# Nanobody substitutions against a Lichenibacterium DUF4177 protein

The target was a DUF4177 domain-containing protein from Lichenibacterium, possibly a single domain of it.

Target sequence: MTYRIVARNSDASTGIAKPTAAEALQAVRQLHGAGYRLTAIIDDDGDAVPVETLEELARREGGASH

Starting nanobody: QVQLVESGGGLVQAGGSLRLSCAVSGRTSSVQAVGWFRQAPGKEREFVAGIWWSVGITYVADSAKGRFTISRDNAKNSVYLQMDSLKPEDTALYYCAAGVNFDHFNLNDEDLYDYWGQGTQVTVSS

Predicted starting complex, target first:
Amino acid sequence: MTYRIVARNSDASTGIAKPTAAEALQAVRQLHGAGYRLTAIIDDDGDAVPVETLEELARREGGASH
Amino acid sequence: QVQLVESGGGLVQAGGSLRLSCAVSGRTSSVQAVGWFRQAPGKEREFVAGIWWSVGITYVADSAKGRFTISRDNAKNSVYLQMDSLKPEDTALYYCAAGVNFDHFNLNDEDLYDYWGQGTQVTVSS
Repeated sequence: MTYRIVARNSDASTGIAKPTAAEALQAVRQLHGAGYRLTAIIDDDGDAVPVETLEELARREGGASH
Repeated sequence: QVQLVESGGGLVQAGGSLRLSCAVSGRTSSVQAVGWFRQAPGKEREFVAGIWWSVGITYVADSAKGRFTISRDNAKNSVYLQMDSLKPEDTALYYCAAGVNFDHFNLNDEDLYDYWGQGTQVTVSS
């Protein structure tokens, strides 16, 4: 599963791909800290994913790990 | 392989409008972003507007903000550039380009686009 985080600032619209929900959420936080505004999170099907759903998916990843 | 064909260019009076089309074909499921770029004679090619393919989120360069709109027709695999309030400074060869599968992408960065159309000429007379 790949998540694509789309964000913008005054100069650019950027996209970053991450292989897990936990890594995608970390990328959202890093982008916010760097002054970007989140515009979308996109799953492998090309559908927008709400941040709240990404947070839940990240929790499930941690719960499924050893 | 992704192919792009621009159309809709032409001659128009200042203050007028044109709508450019970019027909996208081939492996369109791999397309993540489409951008419009332009190059006037003697100038470097510059970003005009871009769209994130699946979600339709757009970004427009400052020089075109408020005048140009980029959109996608999902049914036709086409991207449009609606150009209003045209100025002589908008005279250029307009290209559409597609970016596929990426780890990192900026809509503004022409070097990140993998496939390019041949261009369509827009000429705005004063």

The site was mostly strand, covering target R4, V6, R8 to A17 (with a loop at S10 and D11), T39, A40, I42 and the loop residues G46 and A48. The nanobody's CDR3 ran along target S13 to A17 through backbone hydrogen bonds, while CDR2 laid side chains on the surrounding surface. Numbering is sequential along each chain, not by an antibody scheme.

All structures and binding effects here were inferred by computation, not observed. Each mutant was made from the baseline, the best design up to that point, and compared with it.

Mutant 1. With H to Y at position 104, in CDR3, predicted affinity rose relative to the baseline. The histidine had hydrogen-bonded to target T14 and packed on I16. The tyrosine only grazed T14, G15 and I16, although binder F102 now reached I16. Better packing by that neighbour may have helped, since the tyrosine's own contacts did not explain the gain. Y104 was carried forward.

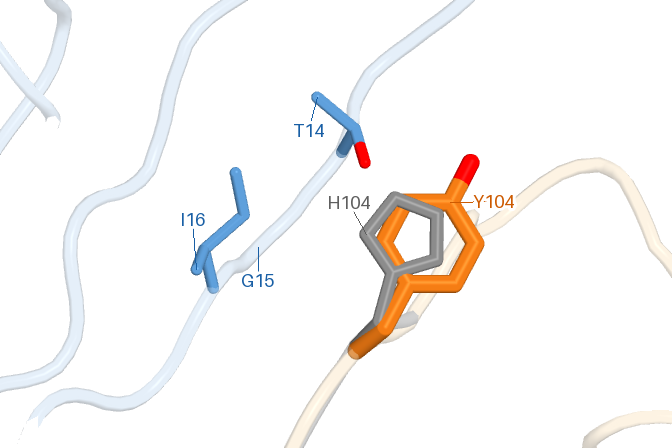
H to Y at position 104 beside target T14, G15 and I16, with the old side chain gray, the new one orange and target residues blue. Dashes in these pictures mark polar contacts in a single prediction; only those that persist from model to model count as bonds in the text.

Mutant 2. The variant with V to I at position 55, D to Q at 103, Y to W at 104 and N to Y at 108 was a much weaker predicted binder. No reliable complex emerged. In the baseline, binder V55 had packed on target I42, D103 had bonded to the A17 backbone, and N108 had engaged D11 and A12. Every substitution added bulk, so crowding was plausible, but none could be blamed individually.

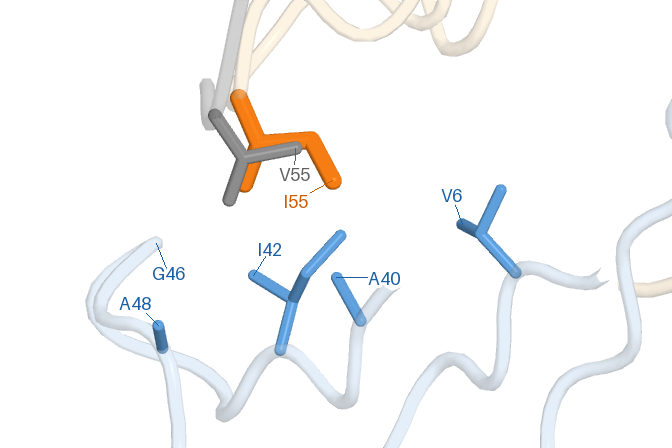
V to I at position 55, with target V6, A40, I42, G46 and A48.

Mutant 3. N to T at position 106 gave a predicted hit comparable to the baseline. The asparagine had only brushed target A12 to T14, whereas the threonine hydrogen-bonded to T14. Binder Y104 gained packing on T14, but F105 lost its backbone bond to it. The exchanges apparently cancelled, and N106 stayed.

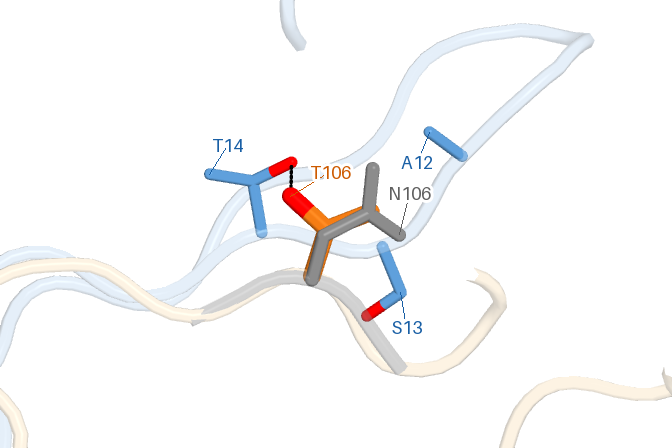
N to T at position 106, with target A12, S13 and T14.

Mutant 4. With D to P at position 103, predicted affinity fell sharply. The aspartate's main chain had paired with that of target A17, and the mutant could not be placed with confidence. Proline lacks an amide hydrogen and restricts the backbone, either of which could have broken this strand-like pairing.

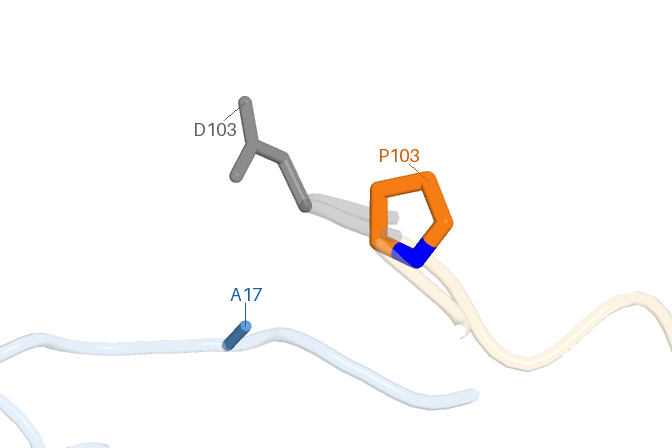
D to P at position 103, with target A17.

Mutant 5. The variant with I to M at position 57, Y to F at 104, N to I at 106 and L to I at 107 was predicted to bind far more weakly. It had no dependable binding mode. Binder I57 had packed on target T39 and A40, and L107 had packed on and backbone-paired with S13. The substitutions at 104 and 106 removed polar groups near target T14, but the cause remained unresolved.

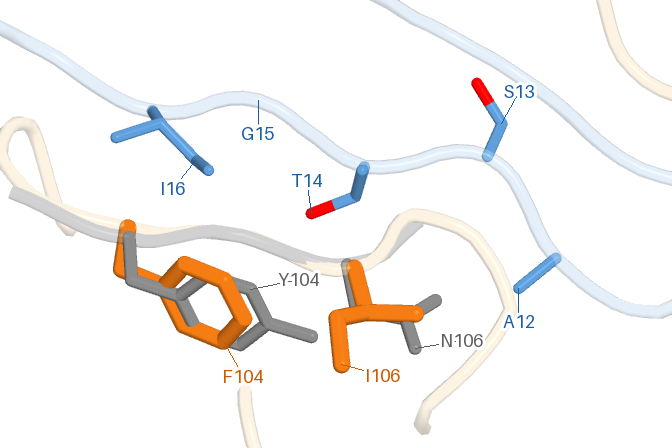
Y to F at position 104 and N to I at 106, with target A12 to I16.

Mutant 6. I to Y at position 57, in CDR2, gave a weaker predicted hit. Both side chains packed on target T39 and A40, so the ring found no new partner. Binder F102 lost its packing on target I16, and framework K65 no longer sat near the like-charged target R8. The larger residue may have shifted the nanobody, costing more in packing than it saved in repulsion.

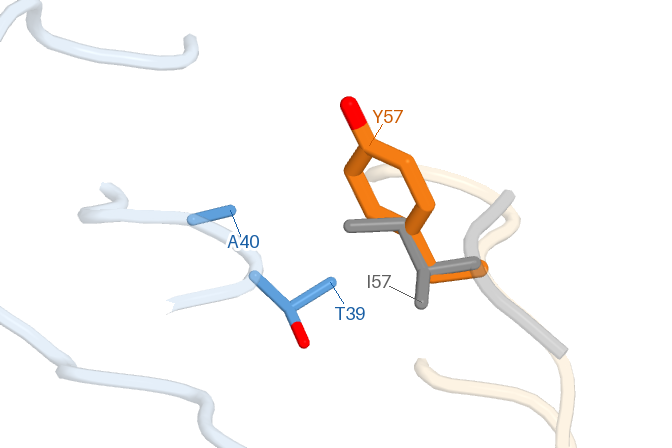
I to Y at position 57, with target T39 and A40.

Mutant 7. With Y to F at position 59, predicted affinity rose. The tyrosine had packed on target R8, D11, A12 and S13 and hydrogen-bonded to the backbone of S10, D11 and A12. Phenylalanine kept the packing without those bonds. Burying a hydroxyl means stripping away its water, and the bonds may not have repaid that cost. F59 joined the baseline.

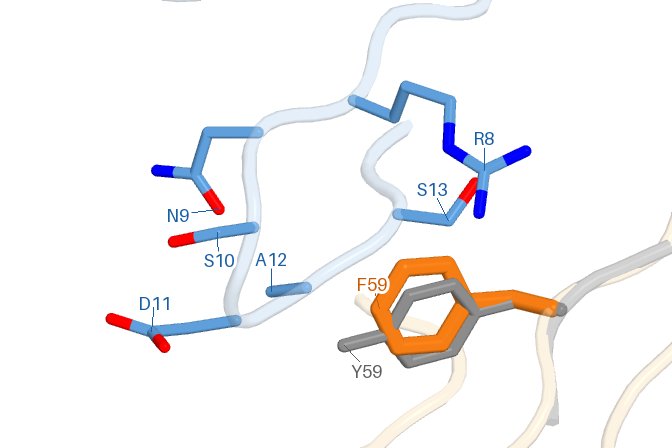
Y to F at position 59, with target R8 to S13.

Mutant 8. The variant with F to Y at position 59, Y to F at 104, N to T at 106 and L to D at 112 was a weaker predicted binder. Y59 recovered its bonds to the target backbone but lost packing on D11. Binder Y104, which in this baseline hydrogen-bonded to target T14, gave way to a ring packing on T14 and I16. T106 again bonded to T14 while F105 let go, and position 112 had no steady contact either way. Undoing the previous gain probably contributed, though it was not isolated here.

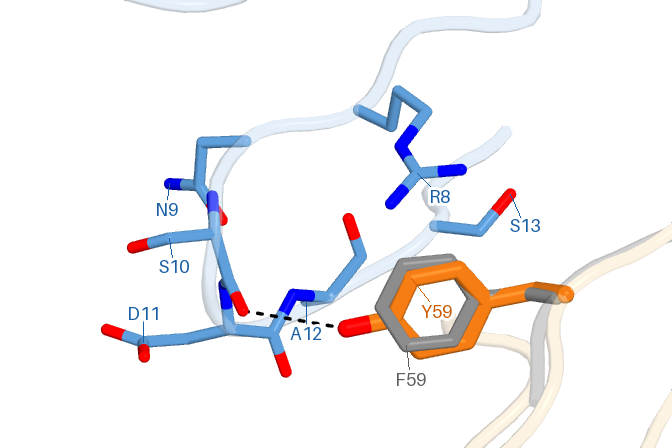
F to Y at position 59, with target R8 to S13.

Mutant 9. F to W at position 59 gave a weaker predicted hit. Tryptophan extended the packing to target S10, and binder T58 gained a backbone hydrogen bond to R8. However, binder N108 lost both its packing on A12 and its bond to the S13 backbone. The larger ring seemed to gain its contacts at the expense of CDR3.

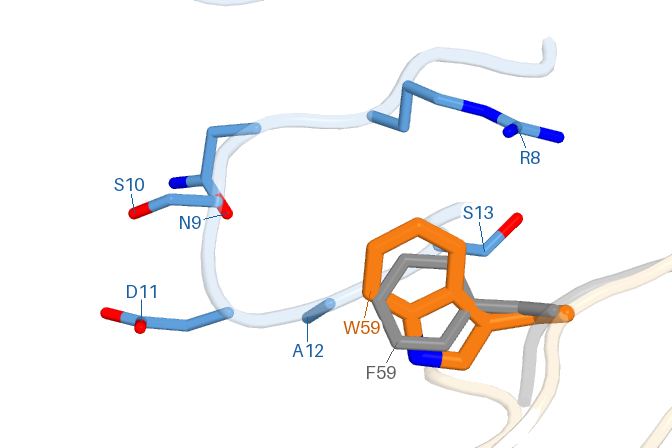
F to W at position 59, with target R8 to S13.

Mutant 10. With F to Y at position 59, D to F at 103, F to M at 105 and N to Y at 106, predicted affinity dropped steeply. Modelling gave no trustworthy complex. Binder D103 and F105 had held target A17, T14 and G15 through their main chains. Changing so much of this stretch may have altered the loop's shape, although no single cause could be identified.

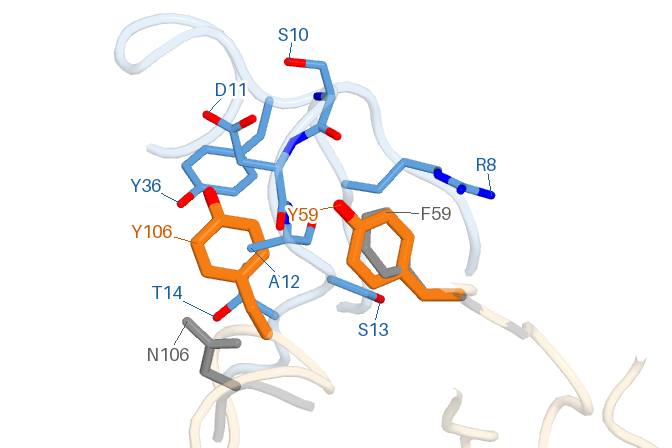
F to Y at position 59 and N to Y at 106, laid onto the earlier design's pose, with target R8, S10 to T14 and Y36.

Mutant 11. The variant with I to V at position 57, F to N at 102, N to E at 106 and N to T at 108 was a stronger predicted binder. Where N106 had made only glancing contact, E106 packed on target A12 and S13 and hydrogen-bonded to the S13 backbone and T14. Its long, carboxylate-tipped side chain appeared to suit these small and polar residues.

N102 traded packing on target R4, G15 and I16 for a backbone bond to R4. The smaller V57 drew back from T39 and A40, and T108 from D11 and A12. Binder Y104 gained packing on T14, while Q32 lost packing on R4 and F105 lost its bond to T14. The gain belonged to the set, and all four substitutions were carried forward.

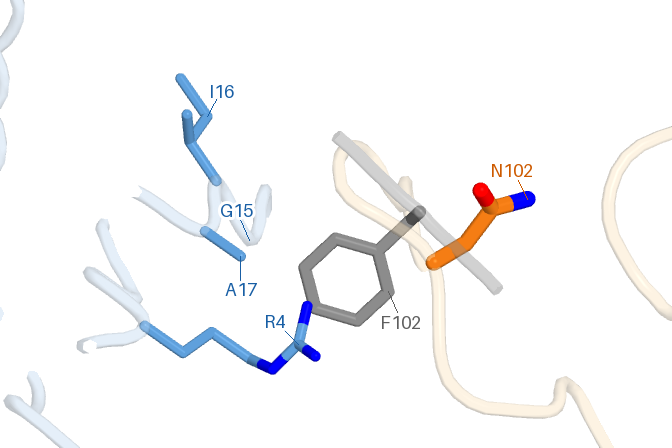
F to N at position 102, with target R4, G15, I16 and A17.

Mutant 12. D to Q at position 103, Y to G at 104, E to T at 106 and T to N at 108 together gave a much weaker predicted hit. Q103 made a backbone bond to target R4 in place of the A17 pairing, and G104 gave up the ring's packing on T14. T106 contacted T14 but not A12 or S13. Binder N108 regained D11 and A12, and F105 its bond to T14, but these evidently did not make up for the losses along CDR3.

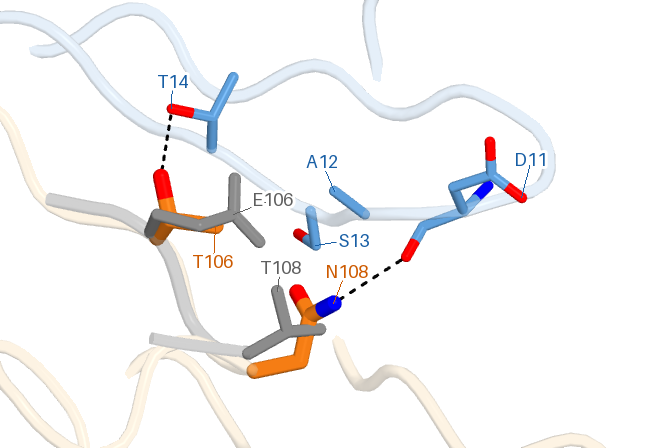
E to T at position 106 and T to N at 108, with target D11 to T14.

Mutant 13. With Q to N at position 32, V to G at 55, D to G at 103 and E to M at 106, predicted affinity fell greatly. No credible pose was found. In the baseline, binder Q32 in CDR1 had hydrogen-bonded to target R4, and V55 had packed on I42 and A48. Shorter reach, lost packing, a more flexible backbone and removal of the E106 carboxylate were all possible causes.

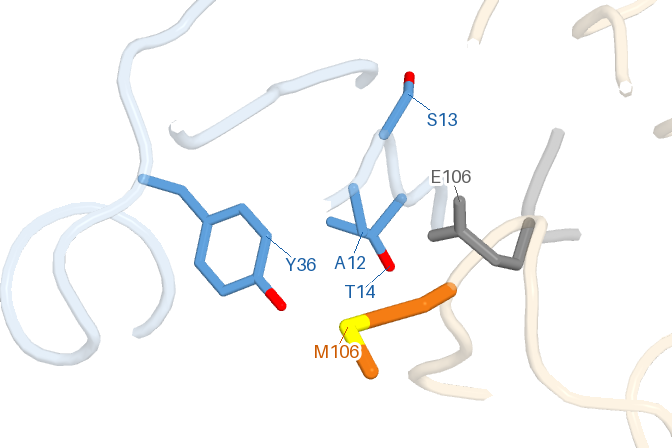
E to M at position 106, with target A12, S13, T14 and Y36.

Mutant 14. The variant with D to W at position 103 was predicted to bind about as well as the baseline. Tryptophan kept the backbone bond to target A17 and added packing on T2, A17 and K18, with no net benefit. Together with the proline result, this suggested that the main chain mattered more here than the side chain. D103 stayed.

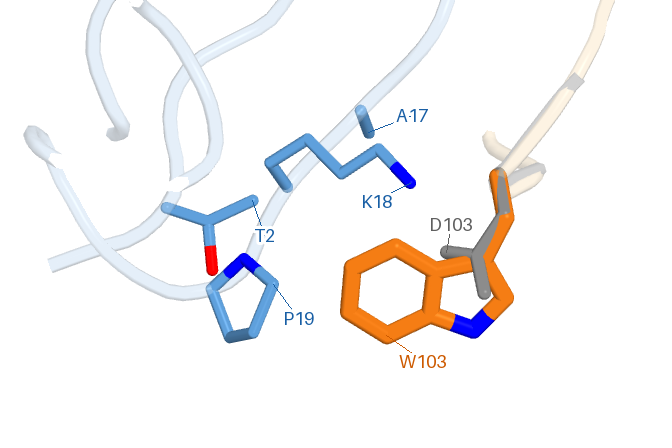
D to W at position 103, with target T2, A17, K18 and P19.

Mutant 15. L to I at position 107 gave a comparable predicted hit. Both isomers packed on target S13 and paired with its backbone, so moving the branch point apparently mattered little. This substitution alone was therefore unlikely to explain mutant 5. L107 was retained.

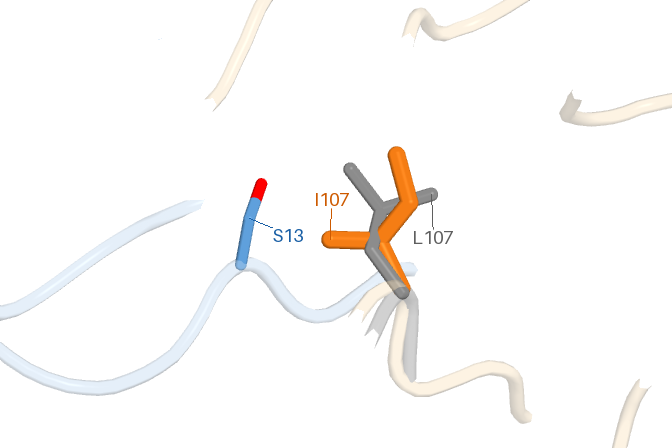
L to I at position 107, with target S13.

Mutant 16. With W to F at position 52, predicted affinity fell sharply. The CDR2 tryptophan had packed on target V6, T14 and G15 and hydrogen-bonded to S13, and the mutant gave no reliable complex. Phenylalanine is smaller and lacks the indole NH, so it probably could neither cover this surface nor supply the bond.

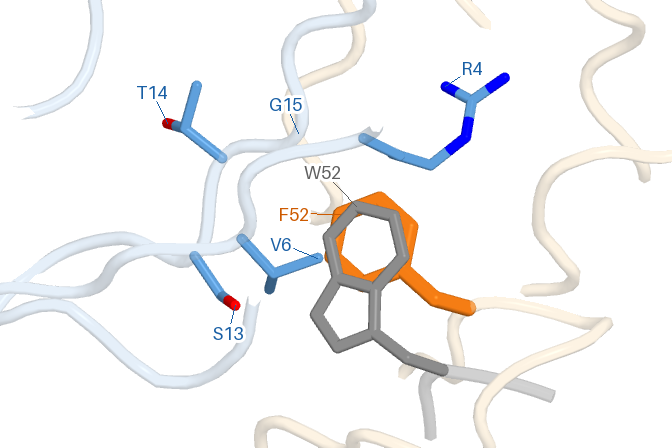
W to F at position 52, with target R4, V6, S13, T14 and G15.

Mutant 17. The variant with E to Y at position 106 was a weaker predicted binder. Tyrosine packed only on target T14, giving up the glutamate's hydrogen bonds and its packing on A12 and S13. Binder Y104 shifted from T14 to I16, D103 gained packing on A17, and F105 regained its bond to T14, apparently without compensating. This single substitution supported a real contribution from E106.

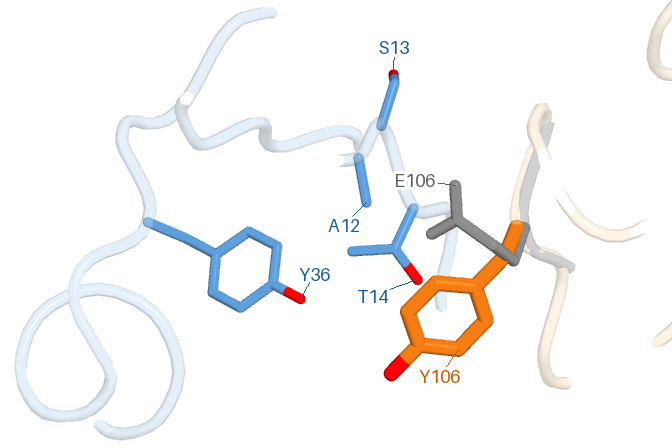
E to Y at position 106, with target A12, S13, T14 and Y36.

Mutant 11 was the best design overall, with a confidently modelled interface and far better predicted binding than the start. It carried V57, F59, N102, Y104, E106 and T108.

Final nanobody: QVQLVESGGGLVQAGGSLRLSCAVSGRTSSVQAVGWFRQAPGKEREFVAGIWWSVGVTFVADSAKGRFTISRDNAKNSVYLQMDSLKPEDTALYYCAAGVNNDYFELTDEDLYDYWGQGTQVTVSS

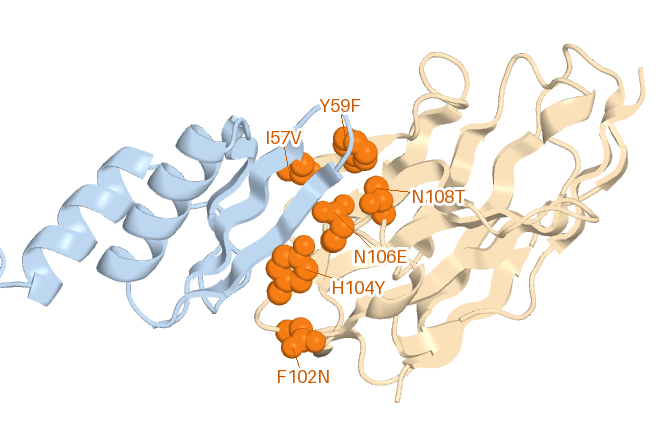
The final complex, with the target pale blue, the binder pale orange and side chains that differ from the start as orange spheres.

The predictions favored a binder whose CDR3 main chain paired with the target, through positions 103, 105 and 107 against target A17, G15 and S13. Position 103 accepted aspartate or tryptophan, and 107 leucine or isoleucine. Tyrosine was preferred to histidine at 104, and glutamate at 106 supplied both reach and hydrogen bonding at target A12 to T14. In CDR2, the predictions favored tryptophan at 52 over target V6, T14 and G15, and a plain phenyl ring at 59 against R8 and D11 to S13. Binder S54 and V55 covered target G46, I42 and A48, and Q32 and N102 bonded to R4, though none was tested alone.

The substitutions to avoid were proline at 103, phenylalanine at 52, tyrosine at 57 or 106, and tyrosine or tryptophan at 59. Added contacts did not by themselves improve predicted binding, particularly when CDR3 lost others in exchange.